Designing a minibinder against bacterial NAD(P)H dehydrogenase (quinone)

The target is a bacterial NAD(P)H dehydrogenase (quinone).

Target sequence: MHNGGRCIHADDMPQILSEILQSDLLLFSFPLYCYGMPAPFKALIDRTVVLFSMTMQKVGERYEHVGQADYSKLRYLMICGCCFPNAAHNFEPAIAQFRLMFGSDSTIVTVSEAPMFNAPEAVTKPFLETMRTAGREYAQTGCISDETMAKLAVPMIPDDLYARICNGEH

Starting binder sequence: MSFLDDERFRILLVFDLRGGEVVFARDRRDGSVKVFFVRPGEPPELAAEFPGPDSDPPAAVIIIRERR

Co-folded model of the target and the binder:
Amino acid sequence: MHNGGRCIHADDMPQILSEILQSDLLLFSFPLYCYGMPAPFKALIDRTVVLFSMTMQKVGERYEHVGQADYSKLRYLMICGCCFPNAAHNFEPAIAQFRLMFGSDSTIVTVSEAPMFNAPEAVTKPFLETMRTAGREYAQTGCISDETMAKLAVPMIPDDLYARICNGEH
Amino acid sequence: MSFLDDERFRILLVFDLRGGEVVFARDRRDGSVKVFFVRPGEPPELAAEFPGPDSDPPAAVIIIRERR
Repeated sequence: MHNGGRCIHADDMPQILSEILQSDLLLFSFPLYCYGMPAPFKALIDRTVVLFSMTMQKVGERYEHVGQADYSKLRYLMICGCCFPNAAHNFEPAIAQFRLMFGSDSTIVTVSEAPMFNAPEAVTKPFLETMRTAGREYAQTGCISDETMAKLAVPMIPDDLYARICNGEH
Repeated sequence: MSFLDDERFRILLVFDLRGGEVVFARDRRDGSVKVFFVRPGEPPELAAEFPGPDSDPPAAVIIIRERR
């Protein structure tokens, strides 16, 4: 185990809980499939959430979720890309689900035209620099400013050009 | 020398964090996507690896321990 990041894979759930309890941030990376998490990824999330958050005990006259460890210091970040030319209404169900799972104060970064990550550097460089700025703001303040979020929402290439490329036009 | 060899790795996504950065990079040698945590003055730490590009970004949960 290193001081950096680690990717969760399904077969290590008990060790994963120990690592989460010693961590500061969970970063959820995924492509948007059918307005949500890909099915295998969701199955992994379901196993992780059950292990780390869901203990019920009777407290007075009510049942409450009682964790065995303090998760209050954890931060949650979603980075989600989609293959469509704009973000309007594509991400809303995934964002809503994520915020219900991890809190309204979780940080959400969405990327339209995500296949353009593989485009020539001249196309991707401004977006990558804005992403670096977003990360620095997040590290320093715990959030990403509205100005930086607005810059991230600008697609890497114009919507109509992207759609033509995706449709096989030159 | 940079932390990642840019002849080998194509940077797909970078997110600066406290005490380092998370870098998603395509490895040109085998087409895989690797996720590194890169700290100043230290070699890159491989956090995750995904075979070829079935998704952008890859589907992963990355557990991060920030310094300080």

All structures here are predicted by computer, and all outcomes are calculated from their interfaces rather than measured.

Round 1. What do the substitutions Glu21→Ala, Asp54→Asn and Val61→Lys do to the starting binder?

Result: Predicted binding is greatly reduced, so the starting binder remains the template, the best design so far. In the template, Glu21 forms a salt bridge with target Arg132, and Val61 nestles against target Ile8, Phe28 and Phe41. The variant cannot be placed reliably, but a lost charge pair and a lysine in a hydrophobic patch are plausible causes.

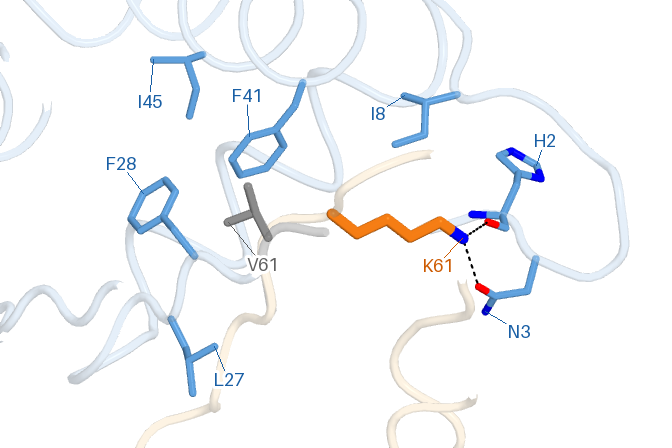
Val61→Lys, with the old side chain gray, the new one orange, and target residues including Ile8, Phe28 and Phe41 blue. Here and below, any dashes link polar atoms that lie close in one sampled model; a bond that most other predictions lack is treated as absent in the text.

Round 2. What follows from Phe9→Tyr and Arg68→Trp?

Result: The pair is predicted to be neutral, and the template stays. Neither position keeps a steady hold on the target before or after, which may explain the indifference.

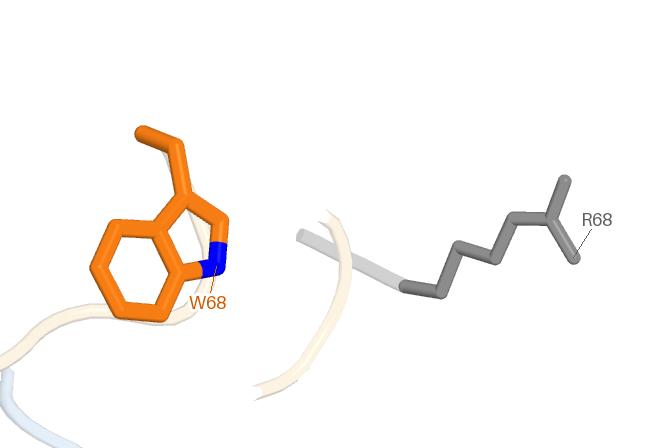
Arg68→Trp, with the old binder overlaid on the new pose and no target residue near enough to draw.

Round 3. How does the binder fare with Phe15→Tyr and Ala47→Gly?

Result: It is inferior by the score and is set aside. Binder Phe15 sits among target Leu77, Ile79, Met131 and Tyr138, while binder Ala47 pairs its backbone with target Cys7. Burying a hydroxyl or loosening a strand with glycine could each be costly, though the variant's placement is too uncertain to tell.

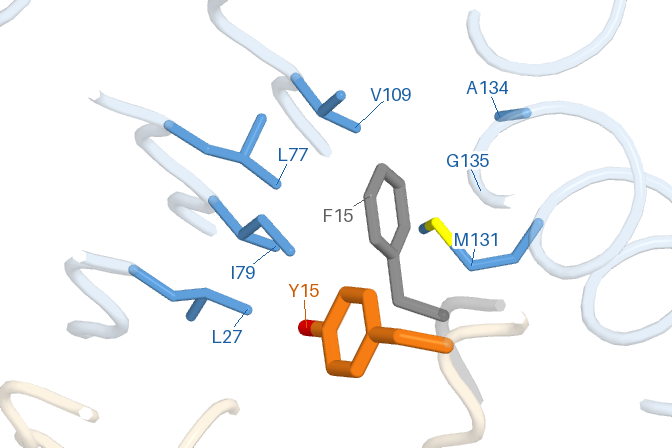
Phe15→Tyr among target Leu77, Ile79, Val109 and Met131.

Round 4. What about Ala48→Pro with Val61→Ile?

Result: Predicted binding is essentially unchanged, and neither is kept. Binder residue 48 loses its contact with target Cys7. Ile61 still meets target Phe28 and Phe41 but gives up the packing and backbone bond with target Ile8. Binder Phe50 newly reaches target Leu44, perhaps offsetting these losses.

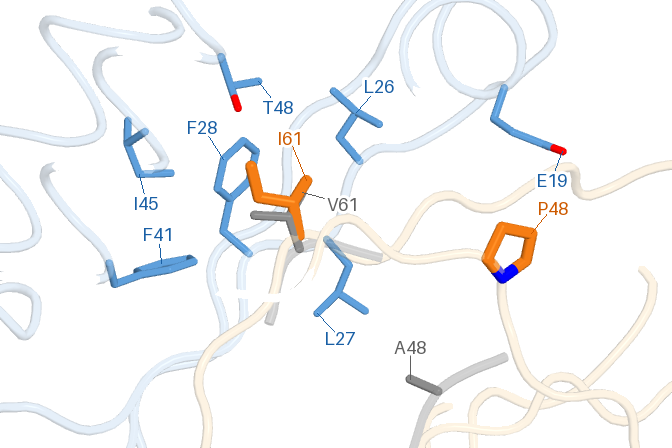
Val61→Ile and Ala48→Pro near target Glu19, Phe28 and Phe41.

Round 5. What is the effect of Asp56→Trp, Pro57→Ile and Val61→Ile?

Result: The modelled interaction gets stronger, and this design becomes the template. In the binder's loop, Trp56 lies against target Ala114 and Pro115 as aspartate did, while Ile57 keeps target Phe30 and takes over the contact with target Phe117. Ile61 trades target Ile8 for Leu44. More hydrophobic surface probably suits this nonpolar region, although no substitution is tested alone.

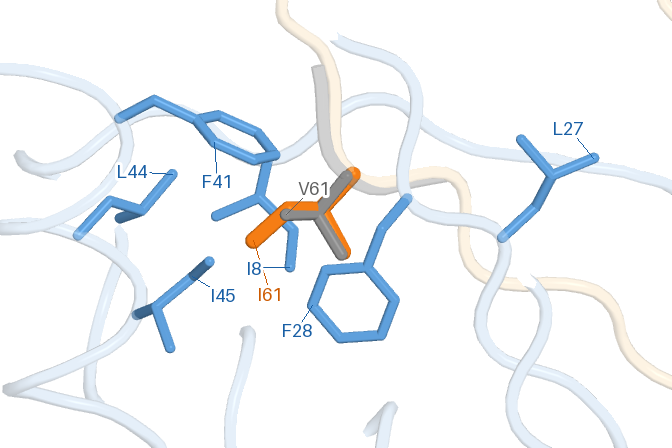
Val61→Ile beside target Phe28, Phe41 and Leu44.

Round 6. What comes of Ala60→Val and Ile63→Phe?

Result: The variant is about level by the score and is not adopted. Val60 preserves the backbone hydrogen bond to target Ser29, and Phe63 covers target Glu19, Ile20 and Leu26 just as isoleucine did. Both strand positions seem to accept the extra bulk without finding new partners.

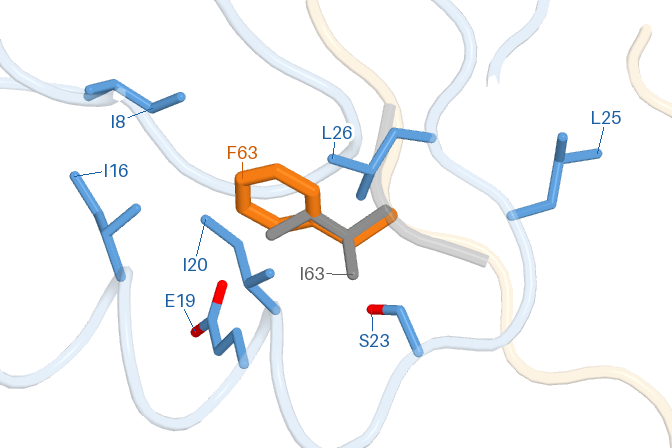
Ile63→Phe beside target Glu19, Ile20 and Leu26.

Round 7. How do Phe37→Thr, Ala59→Met, Ala60→Asn and Arg65→Ser perform together?

Result: They are predicted to weaken binding and are dropped. Met59 keeps target Phe41 but exchanges target Phe30 for Pro31 and Pro38. Ser65 lacks arginine's hydrogen bond to target Gln22. Binder Asn60 retains its backbone bond, and binder residue 37 has no lasting contact either way. The shifted packing or the missing hydrogen bond may be responsible.

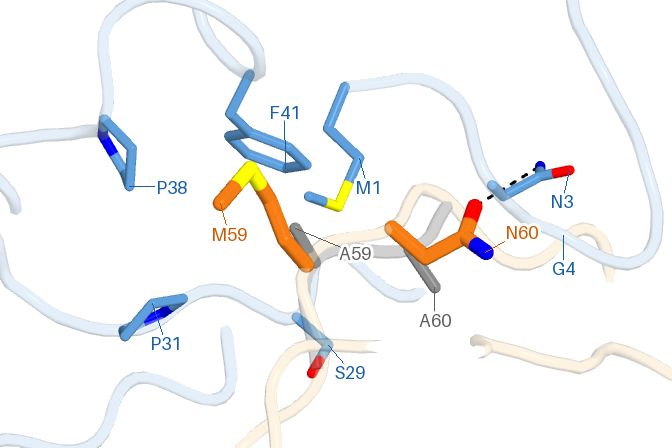
Ala59→Met and Ala60→Asn near target Ser29, Pro31, Pro38 and Phe41.

Round 8. What happens with Leu13→Ile, Lys34→Tyr, Ile63→Phe and Ile64→Val?

Result: Predicted binding is improved, and all four enter the template. Ile13 keeps target Met131 and touches target Phe117 in place of Ile79. Val64 loses target Leu27 but holds its backbone bonds to target Asp24 and Leu25. Binder Phe63 keeps the same partners, and binder Tyr34 has no steady ones. Elsewhere, binder Arg10 gains a hydrogen bond to target Thr124 and binder Val22 reaches target Leu27, so the gain may reflect a wider resettling of the interface.

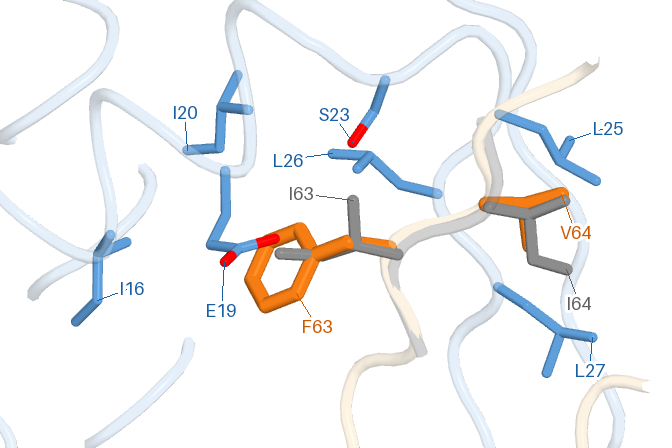
Ile63→Phe and Ile64→Val near target Ile20, Leu25, Leu26 and Leu27.

Round 9. What do Met1→Leu and Phe24→Tyr bring?

Result: This design is superior by the score and takes over as the template. Where Phe24 rested against target Ser29 and Ile79, Tyr24 forms a hydrogen bond to that serine. Leu1 only grazes target Arg132. A hydroxyl finding a polar partner is the likelier explanation, but the two substitutions are not separated.

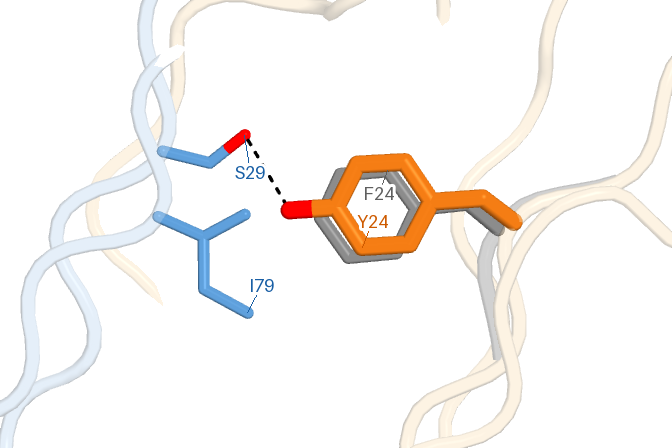
Phe24→Tyr beside target Ser29 and Ile79.

Round 10. How does the template respond to Ile62→Val and Arg68→Trp?

Result: The modelled interaction gets much weaker, and both are discarded. Val62 keeps isoleucine's backbone bond and packing with target Leu27. Trp68, unlike arginine, settles against target Leu25, Arg75 and Tyr138, while binder Ile13 loses target Met131. Valine may cover the target strand less fully, but the contacts do not readily explain so large a drop.

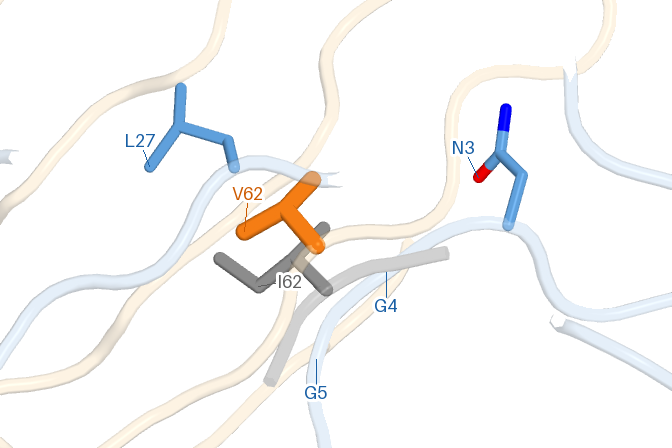
Ile62→Val near target Asn3, Gly4, Gly5 and Leu27.

Round 11. What follows from Leu12→Ala, Ile13→Phe, Leu17→Asp and Arg18→Gln?

Result: The set is predicted to be strongly deleterious, so the template stands. Ala12 no longer reaches target Phe117, Asp17 abandons target Leu25 and Tyr138, and Gln18 has only a faint remnant of the contact with target Ala139. Phe13 adds target Ile79 to its existing partners. Removing both leucines from nonpolar surfaces probably outweighs that addition.

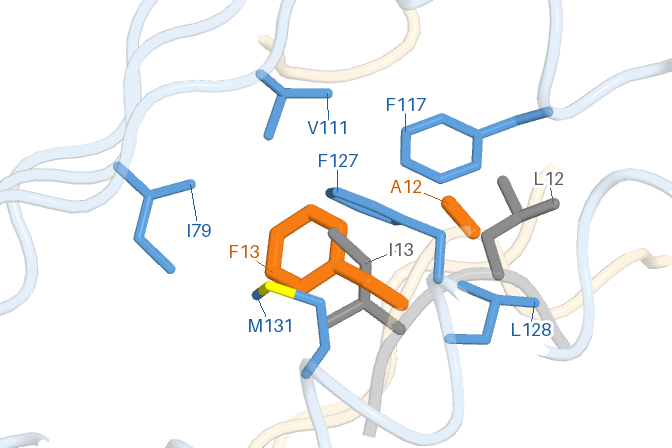
Ile13→Phe and Leu12→Ala near target Ile79, Phe117, Leu128 and Met131.

Round 12. What is the effect of Ala60→Leu with Ile62→Asp?

Result: Predicted binding is sharply reduced, and the pair is rejected. The backbone bonds to target Ser29 and Leu27 survive, but Leu60 now presses on the serine and Asp62 puts a carboxylate against the leucine. Stripping water from that charge is a likely penalty. Binder Trp56 also slips off target Pro31 and Gly81.

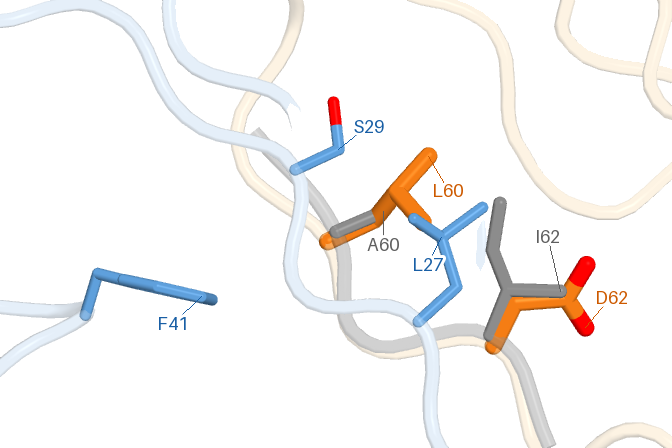
Ala60→Leu and Ile62→Asp near target Leu27, Ser29 and Phe41.

Round 13. What comes of Gly20→Ser, Ala60→Val and Arg68→Trp?

Result: Together they are predicted to be neutral, leaving the template as it is. Binder residue 20 still has no stable partner, and Val60 keeps the backbone bond to target Ser29. Trp68 lands on target Leu25, Arg75 and Tyr138 much as in round 10, this time without a net penalty. That casts suspicion on Ile62→Val in the earlier round.

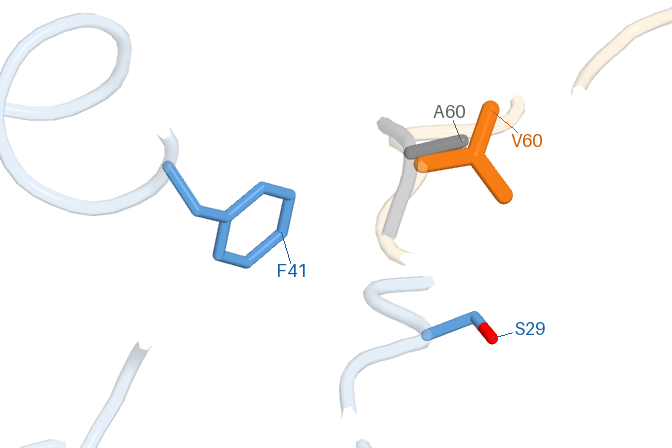
Ala60→Val near target Ser29 and Phe41.

Round 14. How do Asp16→Tyr, Arg18→Val, Arg26→Asn and Ser55→Asn fare?

Result: The variant is inferior by the score and goes no further. Tyr16 adds target Arg132 to its contacts, Val18 stays on target Ala139, and binder residue 55 remains marginal. However, Asn26 loses arginine's hydrogen bond to target Asn118, and binder Arg10 shifts to that residue from target Glu121 and Thr124. Disturbing this polar network may account for the decline.

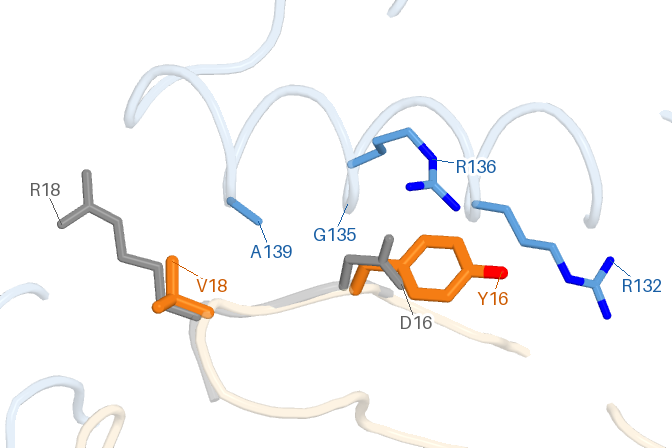
Asp16→Tyr and Arg18→Val near target Arg132, Gly135, Arg136 and Ala139.

Round 15. What happens with Asp16→Thr, Arg28→Ser, Phe50→His and Glu66→Arg?

Result: The combination is predicted to weaken binding and is not kept. Binder Arg28 had a salt bridge to target Glu121, and binder Glu66 had one to target Arg75; both disappear. Thr16 keeps the same target neighbours. New hydrogen bonds, from His50 to target Tyr33 and from Arg66 to the target backbone around Gln22, apparently fail to compensate.

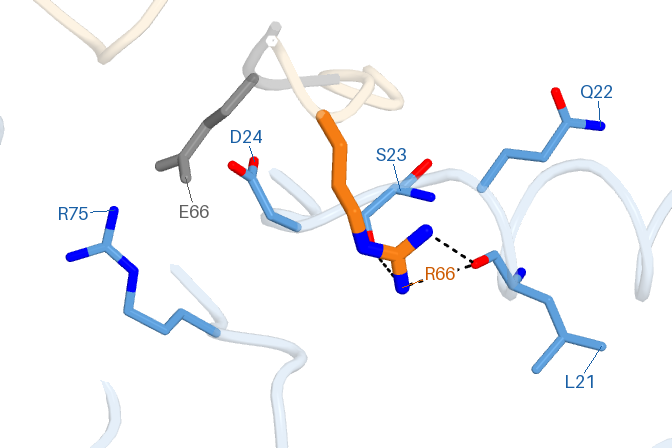
Glu66→Arg near target Gln22, Asp24 and Arg75.

Round 16. What do Arg10→Glu, Tyr24→Phe and Glu66→Gln do?

Result: The modelled interaction gets far weaker, and the template is retained. Glu10 loses arginine's hydrogen bonds to target Thr124 and the backbone of target Phe117 and Ala119, and it may be repelled by target Glu121. Phe24 touches target Ser29 without the hydrogen bond, and Gln66 forfeits the salt bridge to target Arg75. Any of these polar losses could contribute.

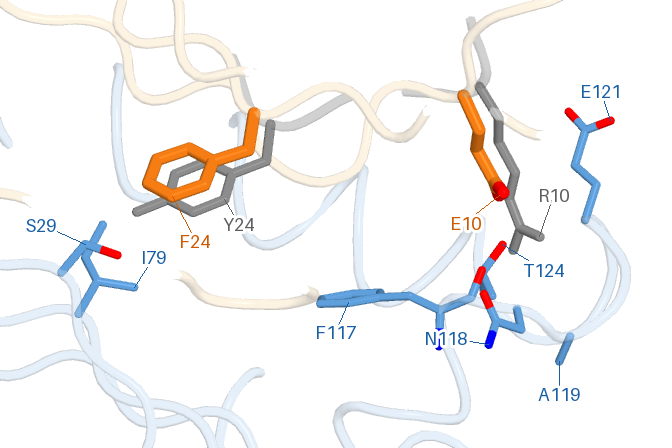
Arg10→Glu and Tyr24→Phe near target Ser29, Phe117, Ala119, Glu121 and Thr124.

Round 17. What about Trp56→Asp with Val64→Phe?

Result: Predicted binding is reduced, so neither is carried forward. Trp56 spreads across target Pro31, Tyr33, Gly81, Cys82, Ala114 and Pro115, whereas aspartate meets only target Ala114 and Phe117. Phe64 keeps its backbone bonds and adds target Leu27. Losing the broad indole surface seems the likelier cause.

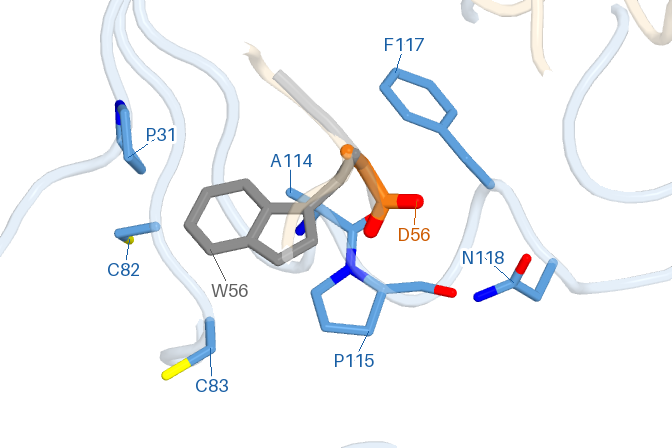
Trp56→Asp among target Pro31, Cys82, Ala114, Pro115 and Phe117.

Round 18. How does the template respond to Ile11→Met, Tyr24→Val and Phe63→Leu?

Result: These substitutions are predicted to be highly deleterious and are left out. Val24 loses the hydrogen bond to target Ser29 and finds no replacement. Leu63 keeps phenylalanine's target partners, and binder residue 11 still just brushes target Leu128. This points to position 24, in line with rounds 9 and 16, without isolating it.

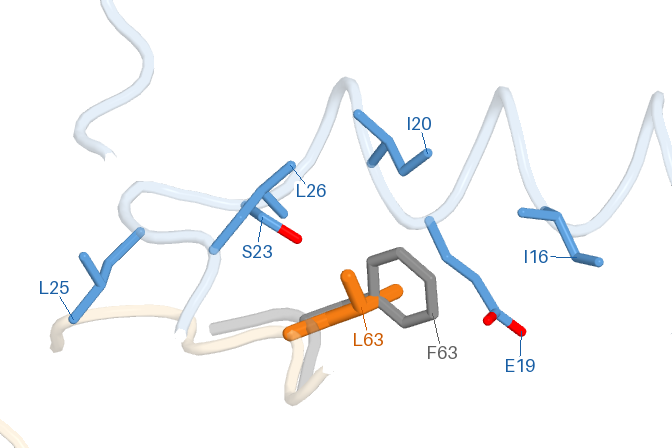
Phe63→Leu beside target Glu19, Ile20 and Leu26.

The best design overall is the template from round 9, far superior to the start by the score and with a confidently predicted interface. It carries Met1→Leu, Leu13→Ile, Phe24→Tyr, Lys34→Tyr, Asp56→Trp, Pro57→Ile, Val61→Ile, Ile63→Phe and Ile64→Val.

Final binder sequence: LSFLDDERFRILIVFDLRGGEVVYARDRRDGSVYVFFVRPGEPPELAAEFPGPDSWIPAAIIFVRERR

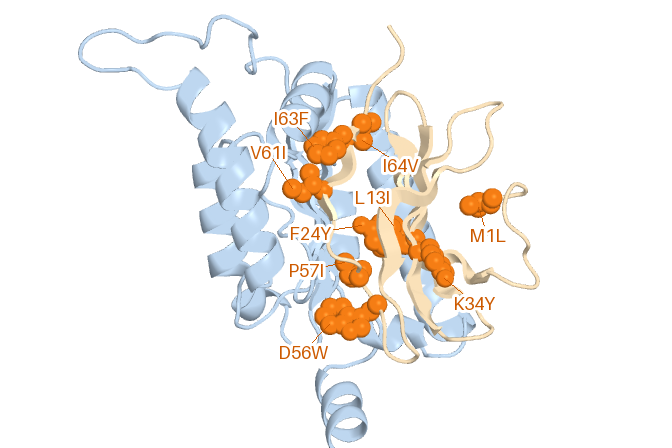
The whole final complex, with the target pale blue, the binder pale orange, and side chains that differ from the start as orange spheres.

What does this target want from a binder? Because the substitutions come in groups, preferences at single positions are inferences. The predictions favor a binder strand at residues 60 to 64 that pairs its backbone with target Asp24 to Ser29. It carries alanine or valine at 60, isoleucine at 61 and 62, and hydrophobic side chains at 63 and 64. Just before it, they favor a large aromatic at 56 and a nonpolar residue at 57. On the binder's first strand, Leu12, Ile13, Phe15 and Leu17 cover the target's nonpolar surface around Phe117, Met131 and Tyr138.

Among polar contacts, the predictions favor binder Tyr24 bonding to target Ser29, binder arginines at 10, 26 and 28 facing target Phe117 to Thr124, and binder Glu66 opposite target Arg75. They disfavor designs that put charge at binder positions 17, 61 or 62, trim the large side chains at 12, 24 or 56, or remove those polar partners.